The target is a glutathione transferase from Brassicaceae.

Target sequence: MQWFPALRVAAITKSEDAKAKAMEEVEEGLLQLEDAFVSISKGKPFFGGEVIGFMDICFGSFVVLLKAREKFKAEKLIDESKTPSLCKWADRFLSDETVKNVAPEVEKVAEFLQELEVRAQSAASRS

Starting minibinder sequence: MSFIEVLEELLEIAKESNNEPAVALLSFIIKFYKKASKKGKVKFSDDEKESQKFVYKFFLRILNL

Modelled complex:
């Protein structure tokens, strides 16, 4: 499953078919993460159980990037109707006091994502 | 092997593959992890090896490493 590269394809492609295929890969990846959360958390608030652990930090860092993308691309990536447990977990993670103190501002995250997009376009235009 | 070392190994693989988007993403995650660890409110102990394997395989797959 290559859904992080697929997010970049969906952001820059002009082909409607390629965009739709890329978004399907993103959805499949998020569904896999939903299943992992349900299985690992066993009804607890976090991957780490009652408190934030290693997996919450790793996947939550990724959620920060996804949420910034949703805002700036007007996309719905983390969809409660498809991944309800993951959506609720993401809200809990982003509301955590430690996370709020270390997470970068949305505008800075958006600048980071735009830089990645520019680098990808530059590499693709090399010929 | 510690959790940070798992992330740093993935970063080295991404660098060796010249995968600039993966390098940037993993660097972002490592920075976030280090800041969160300094707050001392994150628990990093139980089931460490299984959690490390899951994270390692997950990022290898999603970053195409």
């Amino acid at each position: 499953m290559q859904w992080f590269p697929a997010l970049r394809v969906a952001a820059i492609t002009k082909s409607e078919d390629a965009k739709a295929k890329a978004m399907e890969e993103v959805e499949e990846g998020l569904l896999q993460l939903e299943d992992a959360f349900v299985s690992i958390s066993k009804g607890k608030p976090f991957f780490g159980g009652e408190v934030i652990g290693f997996m919450d930090i790793c996947f939550g860092s990724f959620v920060v990037l996804l949420k910034a993308r949703e805002k700036f691309k007007a996309e719905k990536l983390i969809d409660e109707s498809k991944t309800p447990s993951l959506c609720k977990w993401a809200d809990r993670f982003l509301s955590d006091e430690t996370v709020k103190n270390v997470a970068p501002e949305v505008e800075k995250v958006a600048e980071f994502l735009q830089e990645l997009e520019v680098r990808a376009q530059s590499a693709a235009s090399r010929s | 092997m510690s959790f940070i070392e798992v992330l740093e190994e993935l970063l080295e693989i991404a660098k060796e593959s010249n995968n600039e988007p993966a390098v940037a993403l993993l660097s972002f995650i490592i920075k976030f992890y280090k800041k969160a660890s300094k707050k001392g409110k994150v628990k990093f102990s139980d089931d460490e090896k299984e959690s490390q394997k899951f994270v390692y395989k997950f990022f290898l797959r999603i970053l195409n490493l």

Every structure described here, and every gain, loss or tie in binding, is a computational estimate rather than a measurement.

Q: With the starting binder as our reference, how would you describe the impact of F28M+I62L on binding?

A: Negligible, most likely, so the reference stays. In the binder's helix 2, M28 keeps target S61 but trades L65, P104 and F112 for V106 and V109. In helix 3, L62 keeps target W3 and adds F4 and F62. Gains and losses may simply balance.

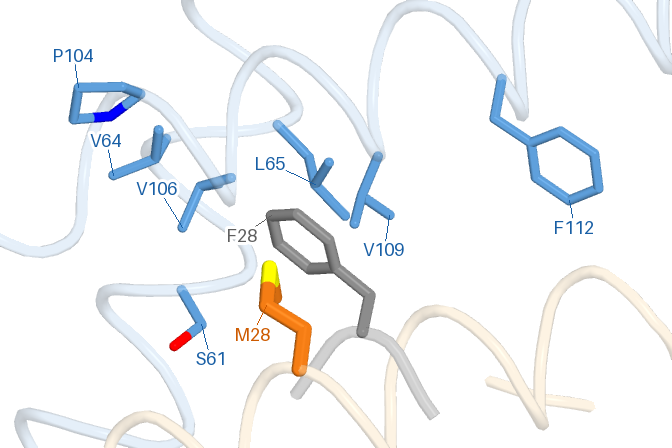
F28M, with the old side chain gray, the new one orange, and target residues including S61, L65 and V109 blue. These views use one predicted model apiece and draw its polar contacts as dashes; the description keeps to bonds found in a majority of the models.

Q: Where does the K39F variant land relative to the reference?

A: On par in the prediction, and it is not kept. The helix 2 lysine rests against target V102, and the ring touches N101 as well. An aromatic group seems to offer little extra here.

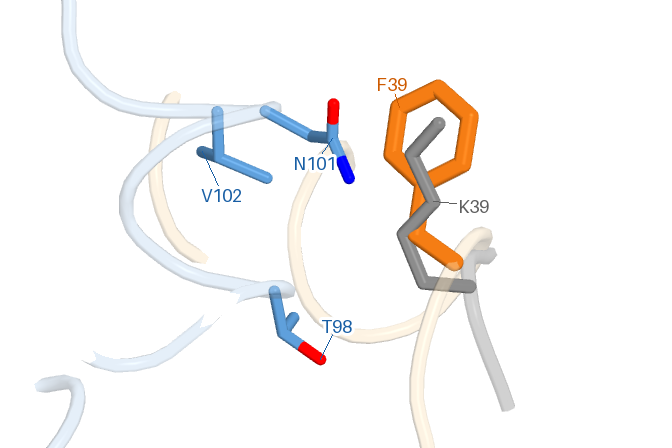
K39F beside target T98, N101 and V102.

Q: What is the expected binding outcome of F32M+K43L+R61V?

A: Probably greatly diminished binding. In the reference, F32 of helix 2 lies against target I57, S61, F93, V102 and A103, while loop residue K43 and helix 3 residue R61 only graze the target. The variant cannot be placed reliably, so no single mutation can be blamed.

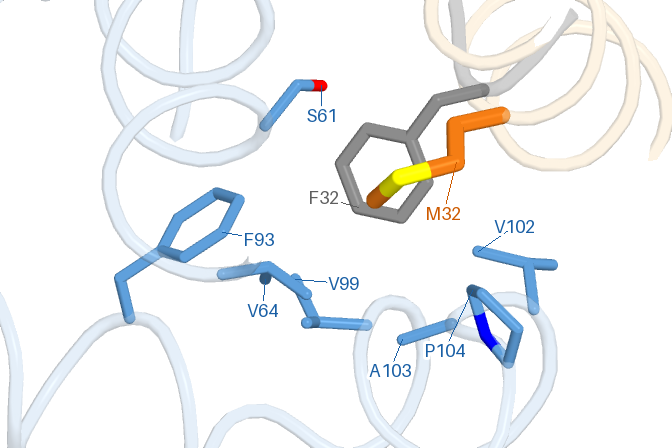
F32M among target S61, F93, V102 and A103.

Q: Would I29L+F54W+F58H help or hurt the interaction with the target?

A: Hurt, and badly, by prediction. Binder I29 in helix 2 normally meets target S61. In helix 3, binder F54 covers target A36, M55 and F59, and binder F58 covers target W3, L33 and F59. No dependable complex emerges, but a bulkier tryptophan or a more polar histidine may fit this greasy surface poorly.

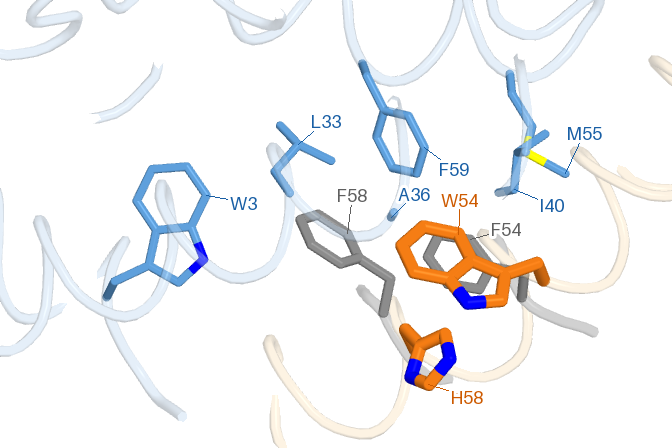
F54W and F58H laid onto the earlier design's pose, near target L33, M55 and F59.

Q: So if I introduce F44Y+L63I, does binding go down?

A: Yes, it is predicted to drop. The binder's loop residue F44 sits against target G53 and F54, and L63 in helix 3 touches target F4. The added hydroxyl or the shifted branch might disturb that packing, though the variant's placement is too uncertain to tell.

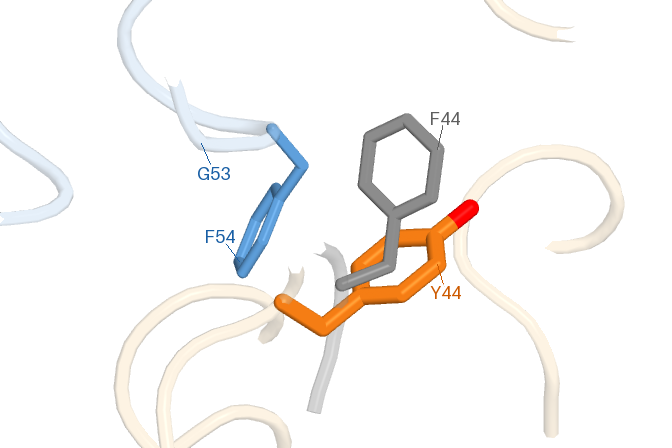
F44Y beside target G53 and F54.

Q: How would you describe the impact of V42T+R61I on binding?

A: Negative, most likely. The binder's V42 nestles against target I52 and G53, loop against loop, while R61 only brushes target Q2 and Q32. Threonine may bring unwelcome polarity, but without a trustworthy structure that remains a guess.

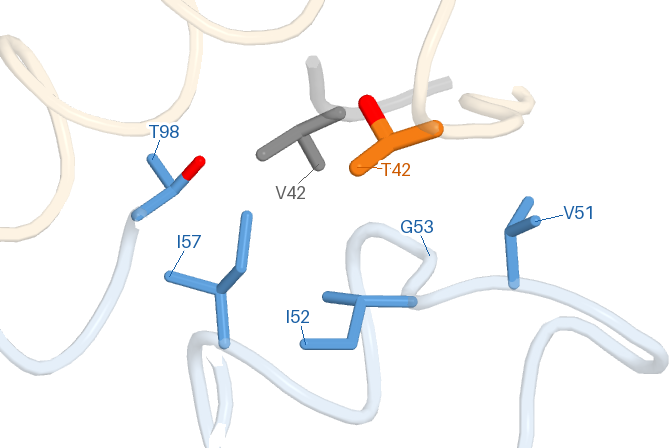
V42T near target I52, G53 and I57.

Q: Where does K53R land relative to the reference?

A: On par, as computed, so the starting design remains the reference. Neither side chain at this helix 3 position holds a steady contact with the target, and the charge is conserved, which probably explains the tie.

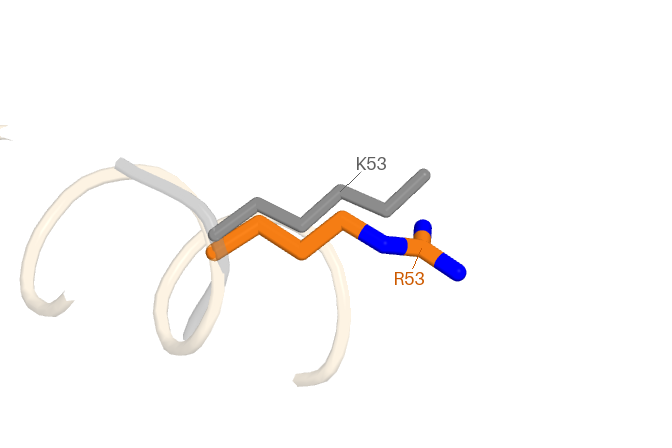
K53R, with no target residue close enough to draw.

Q: What is the expected binding outcome of A24S+F58V?

A: Probably much weaker binding, with no clear bound arrangement. Binder A24 in helix 2 faces target F112 and L116, nonpolar partners with little to offer a serine. At binder position 58, valine probably cannot span target W3, L33 and F59 as the ring does. Either could be responsible.

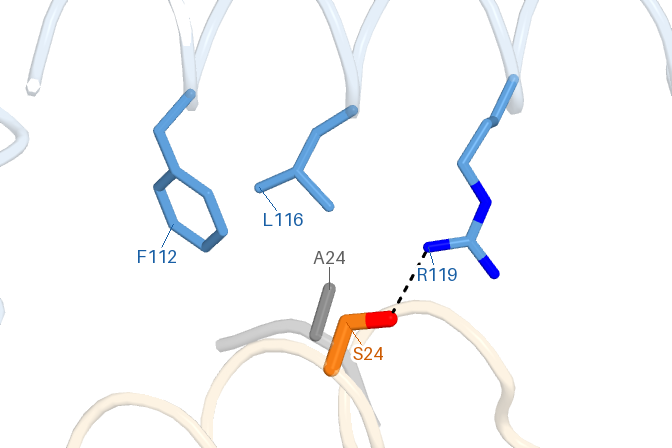
A24S facing target F112, L116 and R119.

Q: Would F32N+K39S+I62L help or hurt the interaction?

A: Help, the prediction says, and this becomes the reference. Binder N32 gives up most of the ring's packing, keeps target A103 and forms a hydrogen bond to target S61. Binder S39 lets go of target V102, and position 62 moves from target W3 to F62. Elsewhere, binder A24 loses target F112 and L116. Pairing an amide with a serine hydroxyl is a plausible benefit, but this round does not isolate it.

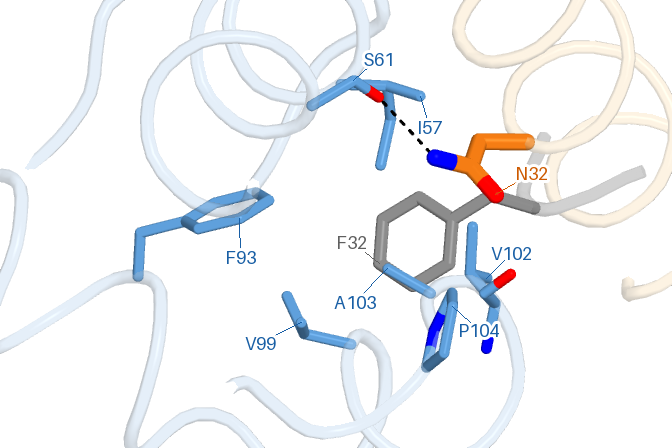
F32N among target I57, S61, V102 and A103.

Q: So if I introduce L25Y+K41A+F59G, does binding go down?

A: Yes, it is expected to drop sharply, and the binder finds no convincing position. In the reference, L25 of helix 2 touches target F62, the loop's K41 skims target T98 and N101, and F59 of helix 3 meets the target's own F59. Glycine removes that ring and may loosen the helix, while tyrosine may crowd its site.

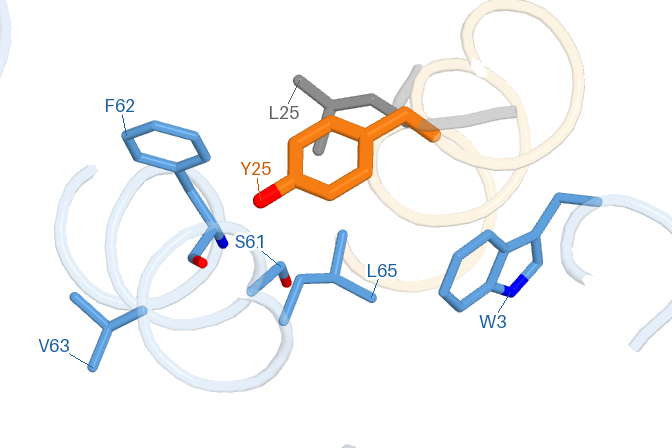
L25Y laid onto the earlier design's pose, near target S61, F62 and L65.

Q: How would you describe the impact of P21Y+V42E on binding?

A: Strongly negative, most likely. In helix 2, Y21 reaches target F4, R8, L116 and A120, where proline has no steady partner. But E42 hardly reaches target I52, whereas valine fits against I52, G53 and F54, and the whole binder shifts. Together with the V42T round, this suggests keeping position 42 nonpolar, although neither mutation is tested alone.

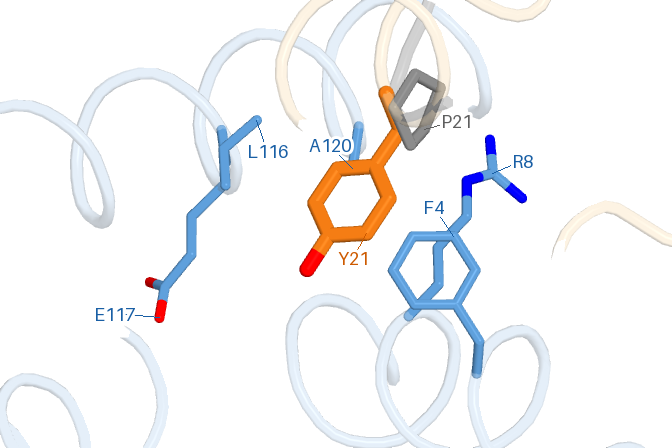
P21Y with the old binder laid onto the new pose, near target F4, R8, L116 and A120.

Q: Where does F44P land relative to the reference?

A: About level in the prediction, and it is not carried forward. Proline touches target F54 just as phenylalanine does, so this binder loop position apparently manages without an aromatic ring.

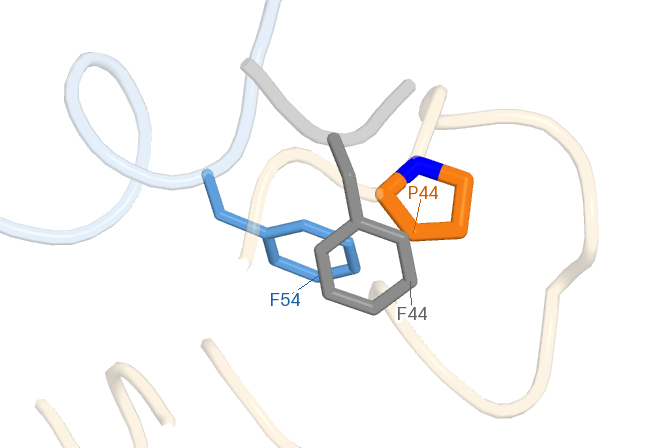
F44P beside target F54.

Q: What is the expected binding outcome of A24F+S39L?

A: Probably improved binding, and both mutations enter the reference. Neither small helix 2 residue has a steady partner beforehand. Now F24 reaches target L65, F112 and L113, and L39 leans on target N101. Filling a hydrophobic patch that alanine cannot reach is an appealing explanation, though the leucine may contribute too.

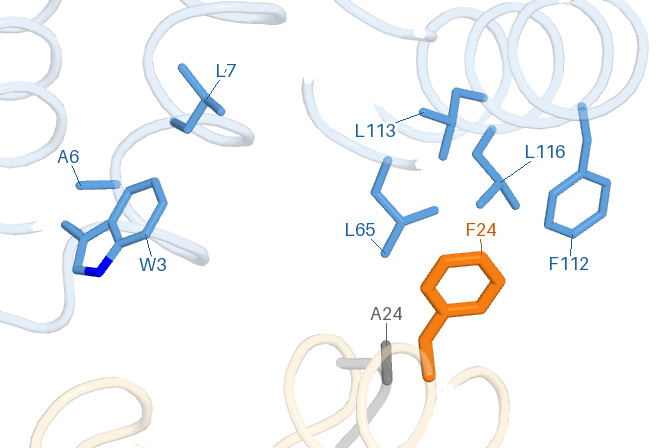
A24F among target L65, F112, L113 and L116.

Q: Would K41V help or hurt the interaction?

A: Help, as modelled, and it is carried forward. The lysine in the binder's loop only grazes target T98, whereas valine settles against it. With a single mutation the credit is clear, and the likely reason is that a compact, branched side chain sits better on threonine than a long, charged one.

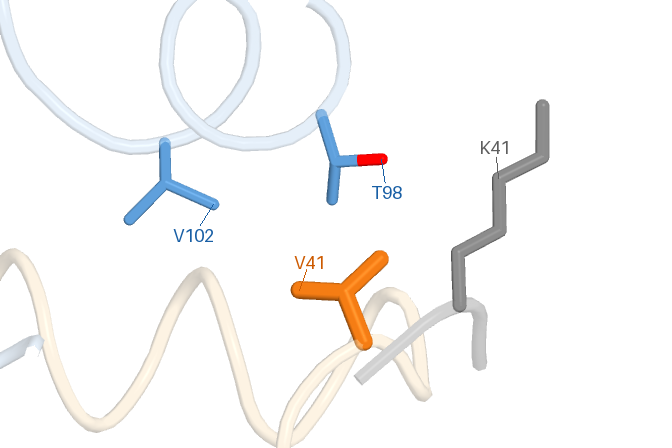
K41V beside target T98 and V102.

Q: So if I introduce F28I+K35R+F58Y, does binding go down?

A: Yes, predicted binding falls steeply. Binder I28 keeps target L65 but loses S61, V64 and P104. In the same helix, R35 preserves lysine's contact with target V102 and its hydrogen bond to the N101 backbone. Binder Y58 retains target L33 and F59, adds M1 and hydrogen-bonds to the G29 backbone. The lost packing at 28, or the cost of burying a hydroxyl, may outweigh that new bond.

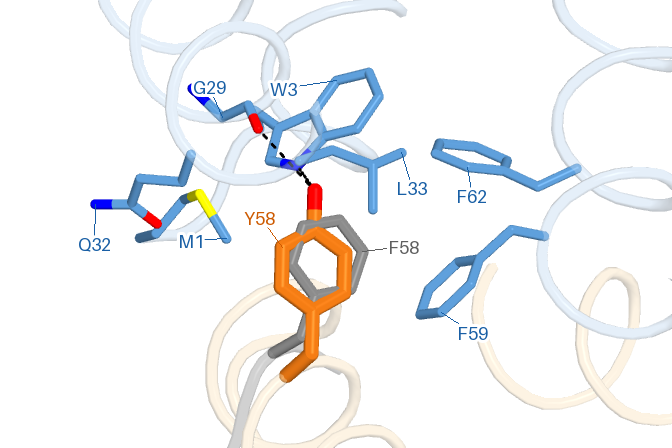
F58Y among target M1, G29, L33 and F59.

Q: How would you describe the impact of F3N+F54I on binding?

A: Positive, most likely, which gives us a new reference. In helix 1, N3 still touches target F54. The binder's I54 keeps target M55 and F59 and exchanges L33 and A36 for I40. Binder F24, K43 and V55 also pick up target L116, V51 and C58, respectively. Smaller side chains may let the binder seat more closely, but their separate effects are unknown.

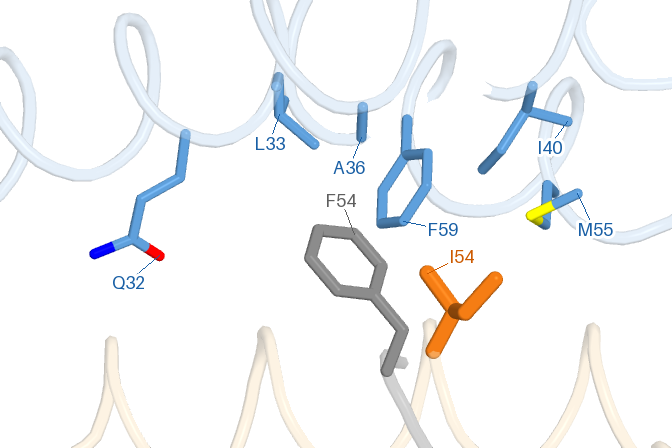
Binder F54I near target A36, I40, M55 and F59.

Q: Where does F58N land relative to the reference?

A: Below it, by prediction. The binder's ring spans target G29, L33, F59 and F62, and asparagine holds only F59. A hydrogen bond gained between binder K35 and the target's N101 backbone apparently does not compensate. This lone mutation suggests that position 58 needs a broad nonpolar face.

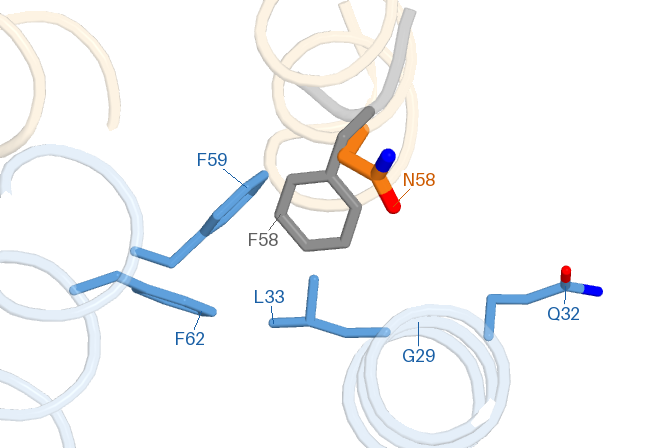
F58N among target G29, L33, F59 and F62.

Q: What is the expected binding outcome of F28M+K34R+V41I?

A: Probably diminished binding. Binder M28 keeps target S61 and P104 but loses V64 and L65, and binder F24 slips off target L113 and L116. Position 34 in helix 2 has no steady partner either way, and I41 still meets target T98. Thinner packing is a plausible cause, though F28M ties in the first round, alongside I62L, so its cost may depend on context.

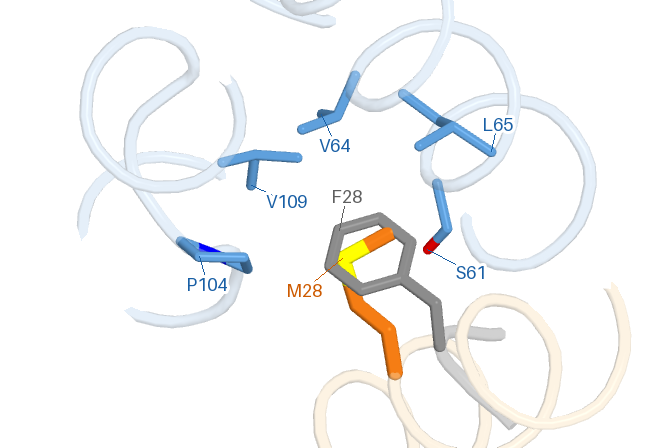
F28M near target S61, V64, L65 and P104.

Q: Would N3L+Y33T help or hurt the interaction?

A: Hurt, and by a wide predicted margin. Binder L3 keeps target F54 and adds C58, but T33 in helix 2 holds only target F54, where tyrosine also reaches I57. Binder A36 loses target I57 too, and V55 loses target F54 and F59. Removing the large ring may undermine the packing around it, though the leucine cannot be cleared of blame.

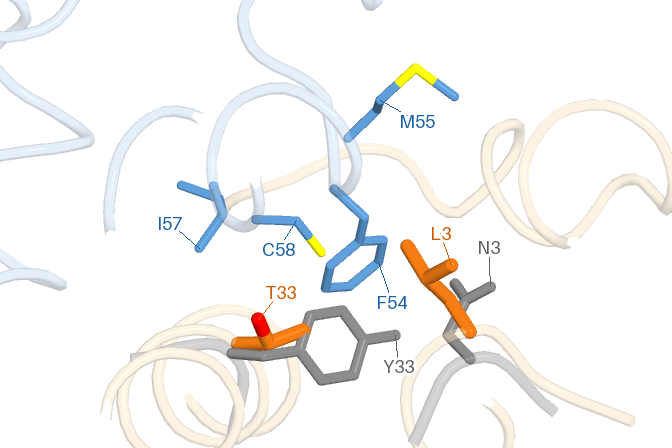
Y33T and N3L near target F54, I57 and C58.

The best design overall is the reference established by F3N+F54I. It carries F3N+A24F+F32N+K39L+K41V+F54I+I62L, has a confidently modelled interface, and is predicted to bind far better than the start.

Final sequence: MSNIEVLEELLEIAKESNNEPAVFLLSFIIKNYKKASKLGVVKFSDDEKESQKIVYKFFLRLLNL

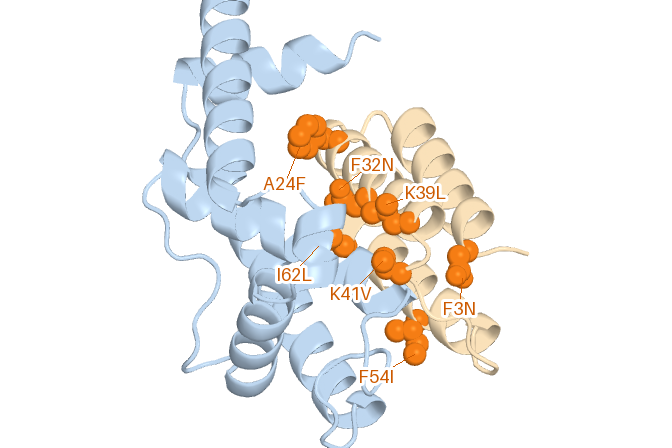
The whole final complex, with the target pale blue, the binder pale orange and side chains that differ from the start as orange spheres.

So what does this target want from a binder? The predictions favor a largely hydrophobic face on helices 2 and 3. On helix 2, that means aromatic rings at 24, against target L65, F112, L113 and L116; at 28, against S61, V64, L65 and P104; and at 33, against F54 and I57. Among them, an asparagine at 32 can hydrogen-bond to target S61, and farther along a leucine at 39 meets target N101.

On helix 3, they favor phenylalanine at 58, over target G29, L33, F59 and F62, with the neighboring binder F59 retained. Aliphatic side chains serve at 54, by target I40 and M55, and at 62, by target F62. In the loop, valines suit 41, on target T98, and 42, on target G53 and I57. Binder position 3 can do without its ring.

The predictions argue against smaller or more polar residues at 58 and, less directly, against polarity at 42, glycine at 59, and shrinking the rings at 28 and 33. The preferences for V41 and F58 rest on single mutations, while the others are inferred from combinations and deserve more caution.